Interviewer: A proline leading into a strand of nonpolar residues marks the site on our target, an SH3b domain-containing protein from Streptomyces.

The target sequence: MLRTLRRLSALTLIPAALALPLAGTATATSTPPSGIGTGYPLSNYVGTPHPLLDVGTTCTRVTDTRSAKNSEDSGRVITLYLDPRCETPVAIIPPGDGWAWIAEVGAMSYTTSAA

The starting nanobody, numbered sequentially rather than by an antibody scheme: QVQLVESGGGLVQAGDSLRVSCAGSGFTMEYYVMGWFRQAPGKEREFVASIVGDDYINYADSVRGRFTISRDNAESMMYLQMNSLKPEDTAVYYCAAYRLNNVYYDDIDTYDYWGQGTQVTVSS

The predicted pose of the binder on its target:
Amino acid sequence: MLRTLRRLSALTLIPAALALPLAGTATATSTPPSGIGTGYPLSNYVGTPHPLLDVGTTCTRVTDTRSAKNSEDSGRVITLYLDPRCETPVAIIPPGDGWAWIAEVGAMSYTTSAA
Amino acid sequence: QVQLVESGGGLVQAGDSLRVSCAGSGFTMEYYVMGWFRQAPGKEREFVASIVGDDYINYADSVRGRFTISRDNAESMMYLQMNSLKPEDTAVYYCAAYRLNNVYYDDIDTYDYWGQGTQVTVSS
């Protein structure tokens, strides 16, 4: 026995309320870091890598970085600083280049600029 | 290959001003530490000034307030404006460079490339 369900054509005015729930999601960062370059905690590109982002002129702190690479296609120059306030330059890394040794105590901040 | 050529040296009187220049070729000057050194007769070559990045400048104590280093990376030129010259400023002035990889900007041993020098003589 086939029951035919008649759908009533009802004009429904649904207000487009973008009520996004404020979910306090503690998201584990599953997105792989994507940067213009890579910093390393030891000389010669050794140790757990971390991304270097295109931060522009905003002085940005970085984990101890003793070597770094700049991606060939980045279009950016990475300047690394010995101090946390971008005051003392220790390395300047153009696109496609790397620096196997930056400083004994590691770089603490960086900026990026046009290549 | 990297080349550095100084110019603008000469004979001046004490109290005068003089500008010396360094023309660079074969490298991207922006990525380098550029420095001025000088060697007076009978003395060791000594640090005068350095410039790295846009604004990071260091001077020897003996020249601070009298000398001004600058550079034009697009033209691959570095300058030393020397004001209030003294007889003790008499020396051969050398342009030098190294690829920035350390913060020892005043250490002669870190500089890889050198010009031939230009003579500055300050008479009393």
């Amino acid at each position: 026995m086939l029951r035919t369900l008649r759908r009533l054509s009802a004009l429904t005015l649904i207000p487009a309320a973008l009520a996004l729930p404020l979910a306090g999601t503690a998201t584990a960062t599953s997105t792989p870091p994507s940067g213009i370059g890579t910093g390393y905690p030891l000389s010669n590109y050794v140790g757990t890598p971390h991304p270097l982002l295109d931060v522009g002129t905003t002085c940005t702190r970085v984990t101890d970085t003793r070597s770094a690479k700049n991606s060939e296609d980045s279009g950016r120059v990475i300047t690394l600083y010995l101090d946390p306030r971008c005051e003392t330059p220790v390395a300047i890394i153009p696109p496609g280049d790397g620096w196997a040794w930056i400083a004994e105590v590691g770089a603490m901040s960086y900026t990026t600029s046009a290549a | 290959q990297v080349q550095l050529v100084e110019s603008g040296g000469g004979l001046v009187q004490a109290g005068d001003s003089l500008r010396v220049s360094c023309a660079g070729s074969g490298f991207t000057m922006e990525y380098y530490v550029m420095g001025w050194f000088r060697q007076a007769p009978g003395k060791e070559r000594e640090f005068v000034a350095s410039i790295v990045g846009d604004d990071y400048i260091n001077y020897a104590d003996s020249v601070r307030g009298r000398f001004t280093i600058s550079r034009d990376n697009a033209e691959s030129m570095m300058y030393l404006q020397m004001n209030s010259l003294k007889p003790e400023d008499t020396a051969v002035y050398y342009c030098a460079a190294y690829r920035l990889n350390n913060v020892y900007y005043d250490d002669i041993d870190t500089y890889d490339y050198w010009g031939q020098g230009t003579q500055v003589t300050v008479s009393s």

How do they meet?

Designer: Every structure and binding effect here is a computed prediction, not a measurement. That proline is target P89, and binder Y105 hydrogen-bonds to its backbone. Also in CDR3, L100 lies along target P89 through I92, and V103 touches target L82, T88 and V90. Binder R99 forms a salt bridge with target D97 and bonds to the target's I92 backbone. In CDR1, Y31 covers target V77, I92 and P94.

Interviewer: My colleague thinks V33->A/Y56->F weakens binding. Is that so?

Designer: Yes, predicted binding is far worse. In CDR2, Y56 rests against target E87, T88 and P89, while V33 in CDR1 has no stable contact. The variant cannot be placed reliably. Either the missing hydroxyl or altered packing within the nanobody could be responsible. The start remains our parent sequence.

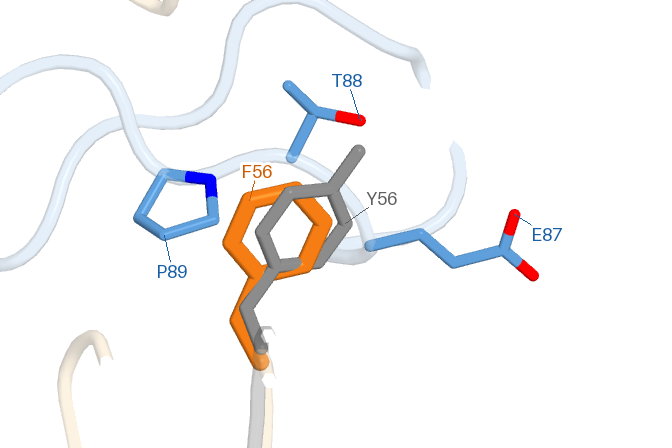
Y56->F beside target E87, T88 and P89, with the old side chain gray, the new one orange and target residues blue. Here and below, any dashes link polar atoms that lie close in one sampled model; the description keeps to bonds found in a majority of the models.

Interviewer: Consider Y56->K/L100->V/V103->N. Does it raise, lower or preserve binding?

Designer: It lowers predicted binding sharply, leaving no dependable pose. All three original side chains lean on the target around P89 and V90. Adding charge, shortening the leucine and introducing an amide plausibly erode that packing, though their effects cannot be separated.

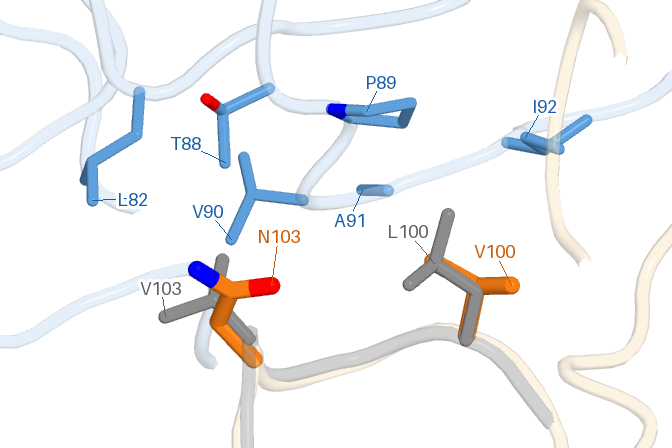
L100->V/V103->N, laid onto the parent's pose, with target L82 and T88 through I92.

Interviewer: Would I regret ordering R99->N/L100->T/Y105->Q?

Designer: Probably; modelled binding is far worse, and the pose is uncertain. Asparagine cannot form the salt bridge to target D97, threonine offers the strand less nonpolar surface, and glutamine may miss the target's P89 backbone. Any of these could matter.

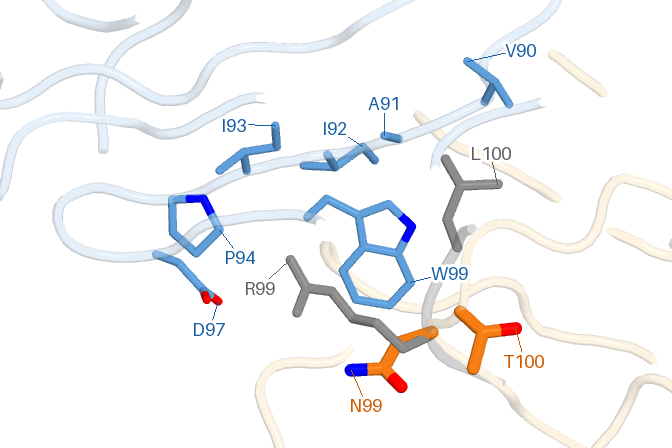
R99->N/L100->T, laid onto the parent's pose, near target V90, I92 and D97.

Interviewer: Is my colleague right to expect poorer binding from N102->D/V103->I?

Designer: Yes, the prediction is worse. Binder N102 only grazes target V90, W101 and I102, while binder V103 fits against target L82, T88 and V90. Charge or extra bulk may suit this largely nonpolar patch poorly, but there is no reliable pose to check.

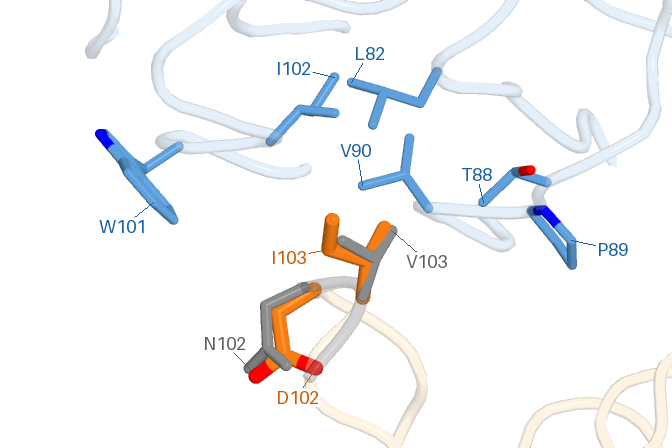
N102->D/V103->I near target L82, V90, W101 and I102.

Interviewer: Take E30->M. Does binding rise, fall or hold?

Designer: It is predicted to rise, and this becomes the parent sequence. In CDR1, E30 just brushes target I92; methionine brushes target V77 and A114 too. The contacts stay faint, so the benefit may come from removing a charge beside nonpolar residues.

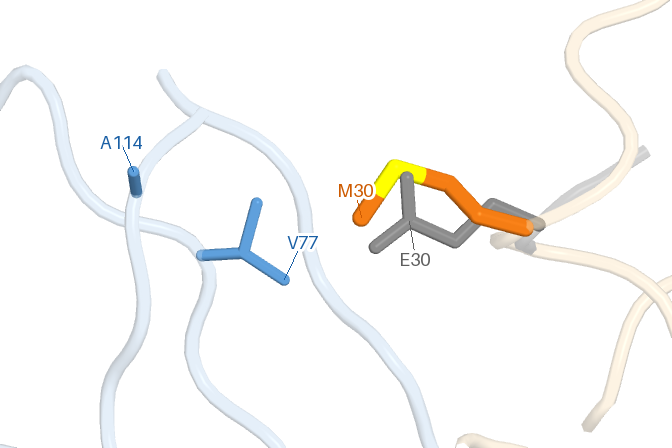
E30->M with target V77 and A114.

Interviewer: Is G53->L an order I'd regret?

Designer: No, it improves predicted binding, and we keep it. The CDR2 glycine has no lasting contact, whereas leucine reaches target P89 and I92, apparently covering vacant nonpolar surface. Binder Y56 also gains contact with target Y81 and a hydrogen bond to the target's C86 backbone.

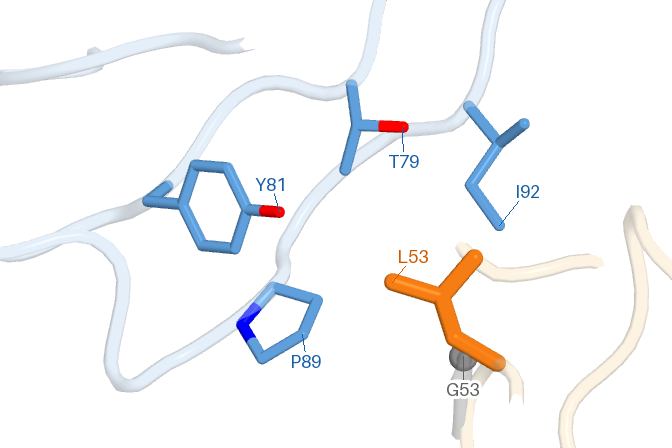
G53->L with target T79, Y81, P89 and I92.

Interviewer: My colleague suspects N101->Q/V103->P binds more poorly. Your opinion?

Designer: No, it is predicted to bind more strongly, and both substitutions carry forward. Binder N101 leans on target W99. Q101 instead uses its backbone to bond with target W99 and the target's V90 backbone, and touches target I102. Binder P103 keeps target L82 and V90 but drops T88. Proline may steady the loop for backbone pairing, though neither substitution is isolated. The gain comes despite binder Y31 losing target V77 and binder L53 losing target I92.

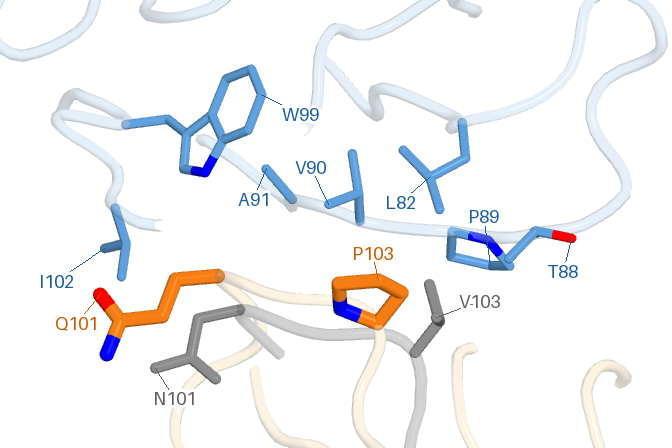
N101->Q/V103->P with target L82, V90, W99 and I102.

Interviewer: Consider M30->W/N102->S. Which way does binding go?

Designer: Down, in the prediction. Tryptophan only skims target I92, as methionine does, and serine retains the backbone bond that binder N102 now makes with target V90. These contacts do not explain the decline.

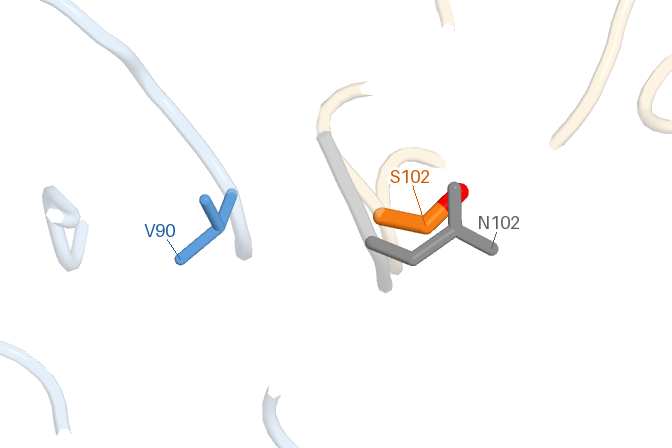
N102->S beside target V90.

Interviewer: Would I be sorry to order R99->K/Q101->N/N102->S?

Designer: Probably; computed binding gets worse. Lysine keeps the salt bridge to target D97 but loses arginine's bond to target I92. Binder N101 loses its backbone pairing with target V90 and its contact with target I102, while serine keeps its own pairing. Those losses may outweigh binder Y31 and L53 regaining target V77 and I92.

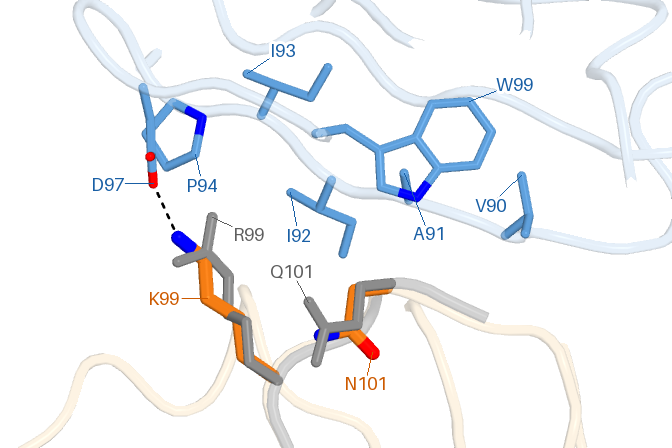
R99->K/Q101->N with target V90, I92, D97 and W99.

Interviewer: Does M29->F/M30->W/R99->K bind more poorly, as my colleague believes?

Designer: No, predicted binding is stronger, making this the parent sequence. Binder W30 now settles against target V77 and I92, where methionine hardly reaches. Binder K99 keeps target D97 and trades the I92 bond for contact with P94, while binder L100 gains a backbone pairing with target I92. Binder Y31 and L53 recover their lost contacts, though binder Y56 leaves target Y81.

M30->W and R99->K each appear earlier in a poorer variant, both times with N102->S. Perhaps that serine is costly, or binder F29, which has no stable target contact, reshapes CDR1.

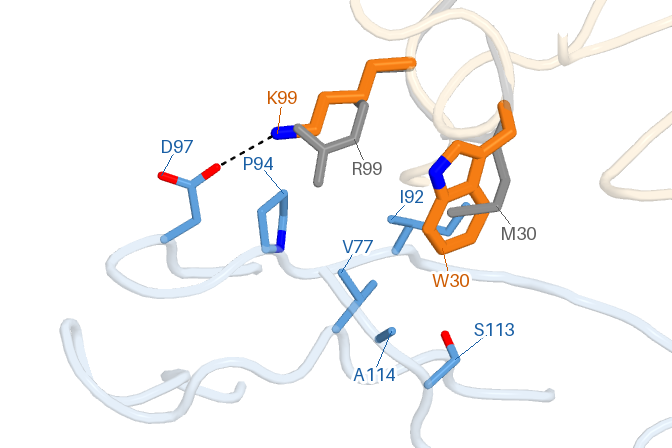
M30->W/R99->K, with the old binder laid onto the new pose, near target V77, I92, P94 and D97.

Interviewer: Does D106->I raise, lower or preserve binding?

Designer: It roughly preserves predicted binding, so the parent sequence stays. Neither side chain at this CDR3 position holds a target contact, and a new one between binder N102 and target W101 brings no evident benefit.

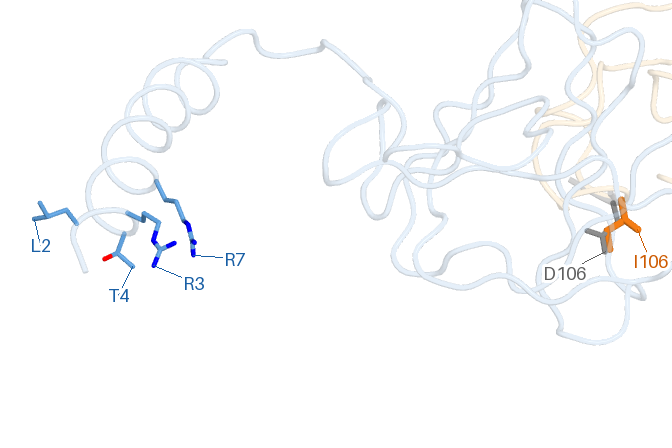
D106->I with target L2, R3, T4 and R7.

Interviewer: Would I regret L53->Y?

Designer: Probably; predicted binding is far worse. Tyrosine keeps target I92 and both touches and hydrogen-bonds to target T79, but gives up P89. Binder W30 also loses target I92. The larger ring seems to disturb packing that is worth more than the new bond.

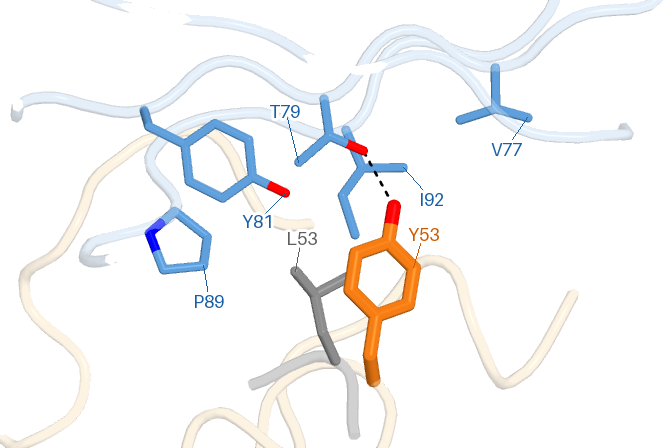
L53->Y with target T79, P89 and I92.

Interviewer: My colleague expects Y105->D to bind less well. Do you agree?

Designer: Yes, much less well in the model, with no trustworthy pose. Binder Y105 lies against target P89 and bonds to its backbone. Aspartate is short and charged, and probably can do neither job.

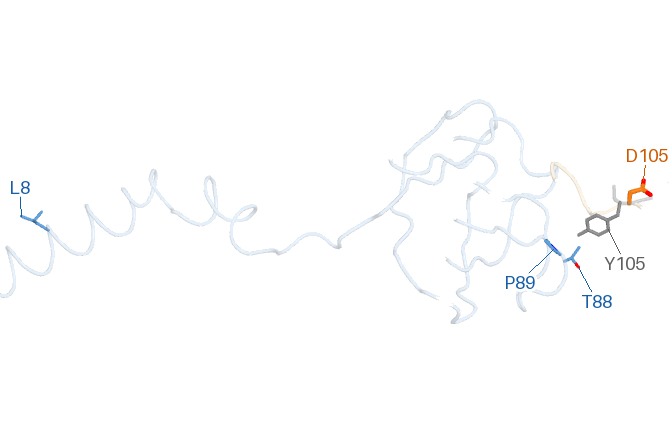
Y105->D with target L8, T88 and P89.

Interviewer: Consider Y31->L/L100->V/D107->T. What happens to binding?

Designer: It is predicted to fall steeply, and no clear pose emerges. Binder Y31 covers target V77, I92 and P94, and binder L100 spans target P89 through I92, so smaller side chains may leave gaps. Binder D107 has no stable contact, but this variant cannot clear it of blame.

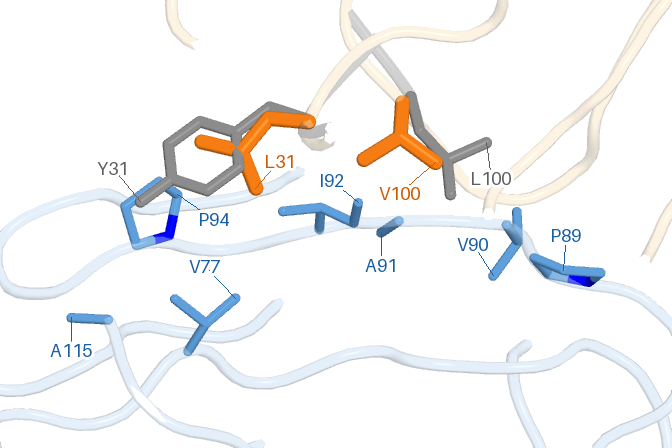
Y31->L/L100->V, laid onto the parent's pose, with target V77, P89, I92 and P94.

Interviewer: Is Y56->D/N58->Q/P103->M something I'd regret ordering?

Designer: Probably; expected binding is far worse, and the placement is unreliable. Aspartate replaces a ring resting on target E87 and P89, and may be repelled by the glutamate. Methionine removes a rigid proline that now touches target L82, V90 and W101. Binder N58 has no persistent contact. The individual costs are unknown.

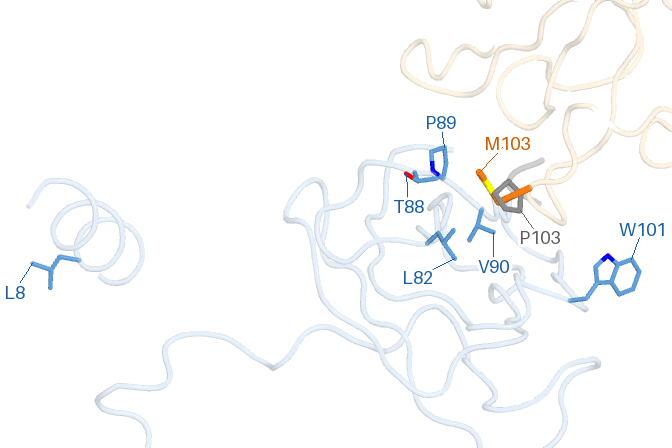
P103->M with target L82, V90 and W101.

Interviewer: Is Q101->L/D109->W a poorer binder, as my colleague supposes?

Designer: Yes, far poorer by prediction, without a convincing pose. Binder Q101 bonds to target V90 and W99 through its backbone, which leucine could also do, and binder D109 has no stable contact. The contacts leave this unexplained; a change in CDR3 shape is one possibility.

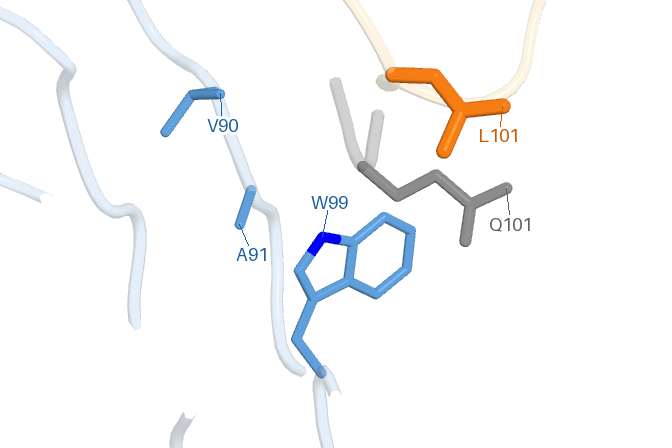
Q101->L with target V90, A91 and W99.

Interviewer: Take Y56->K alone. Higher, lower or the same?

Designer: Predicted binding is lower. Lysine keeps tyrosine's bond to the target's C86 backbone and its contacts with E87 and P89. Binder L53 gains target Y81, but binder Y105 loses its bond to target P89, so the cost may be indirect.

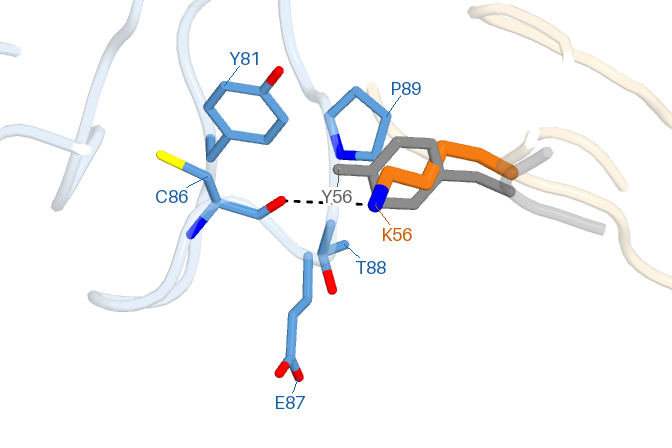
Y56->K with target Y81, C86, E87 and P89.

Interviewer: Would ordering D109->N cost me any binding?

Designer: Not really; computed binding is about the same, and the parent sequence stands. Neither residue engages the target steadily, so this CDR3 charge appears dispensable.

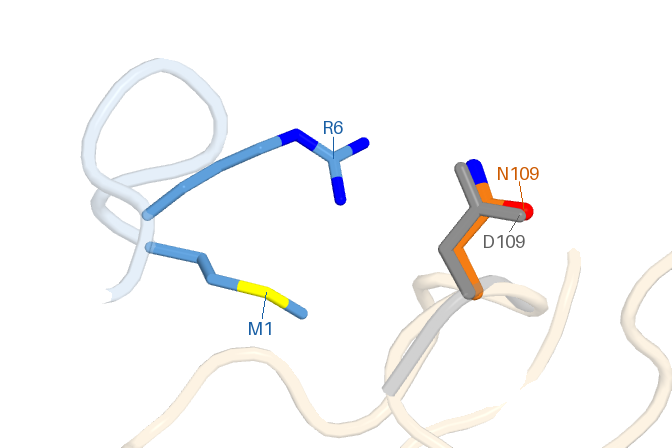
D109->N with target M1 and R6.

Interviewer: My colleague thinks Y105->S binds more weakly. Is that true?

Designer: Yes, the prediction is worse. Serine loses both the packing and the hydrogen bond at target P89, although binder N102 gains target W101. It does less harm than aspartate, suggesting that losing the ring hurts and adding negative charge hurts further.

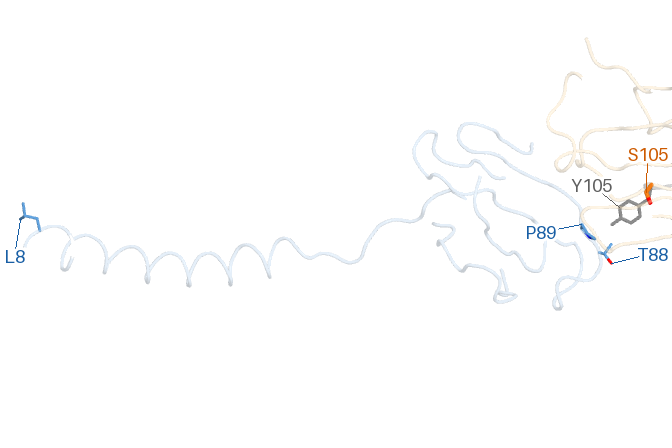
Y105->S with target L8, T88 and P89.

Interviewer: Which design comes out best?

Designer: The one carrying M29->F/E30->W/G53->L/R99->K/N101->Q/V103->P. Its predicted binding is far better than the start's, and its interface is modelled with confidence.

Its sequence: QVQLVESGGGLVQAGDSLRVSCAGSGFTFWYYVMGWFRQAPGKEREFVASIVLDDYINYADSVRGRFTISRDNAESMMYLQMNSLKPEDTAVYYCAAYKLQNPYYDDIDTYDYWGQGTQVTVSS

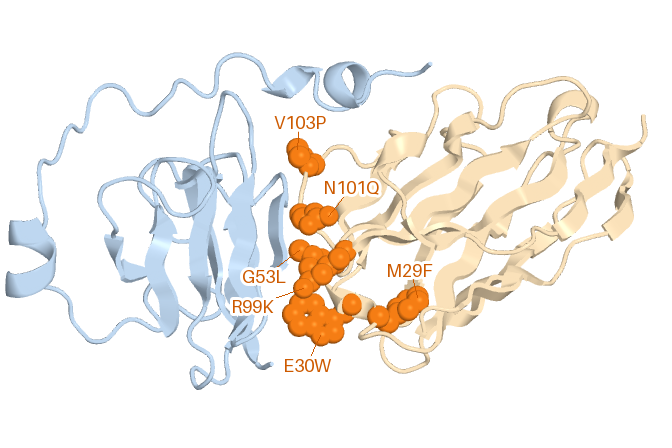
The final complex, with the target pale blue, the binder pale orange and side chains that differ from the start as orange spheres.

Interviewer: What does this target want from a binder?

Designer: The predictions favor nonpolar cover over target P89 through I92, combined with backbone pairing: binder L100 with target I92, and binder Q101 and N102 with target V90. Around that core, they favor aromatic binder residues at 30 and 31 over target V77 and I92, leucine at 53, and tyrosines at 56 and 105 that both pack and hydrogen-bond. The best design also has proline at 103 and a positive charge at 99 facing target D97, though several of these preferences rest on combined substitutions.

They argue against tyrosine at binder 53, lysine at 56 and small polar residues at 105, and less directly against shortening L100 or replacing N102. Single substitutions at 106 and 109, which lack stable contacts, bring no predicted gain.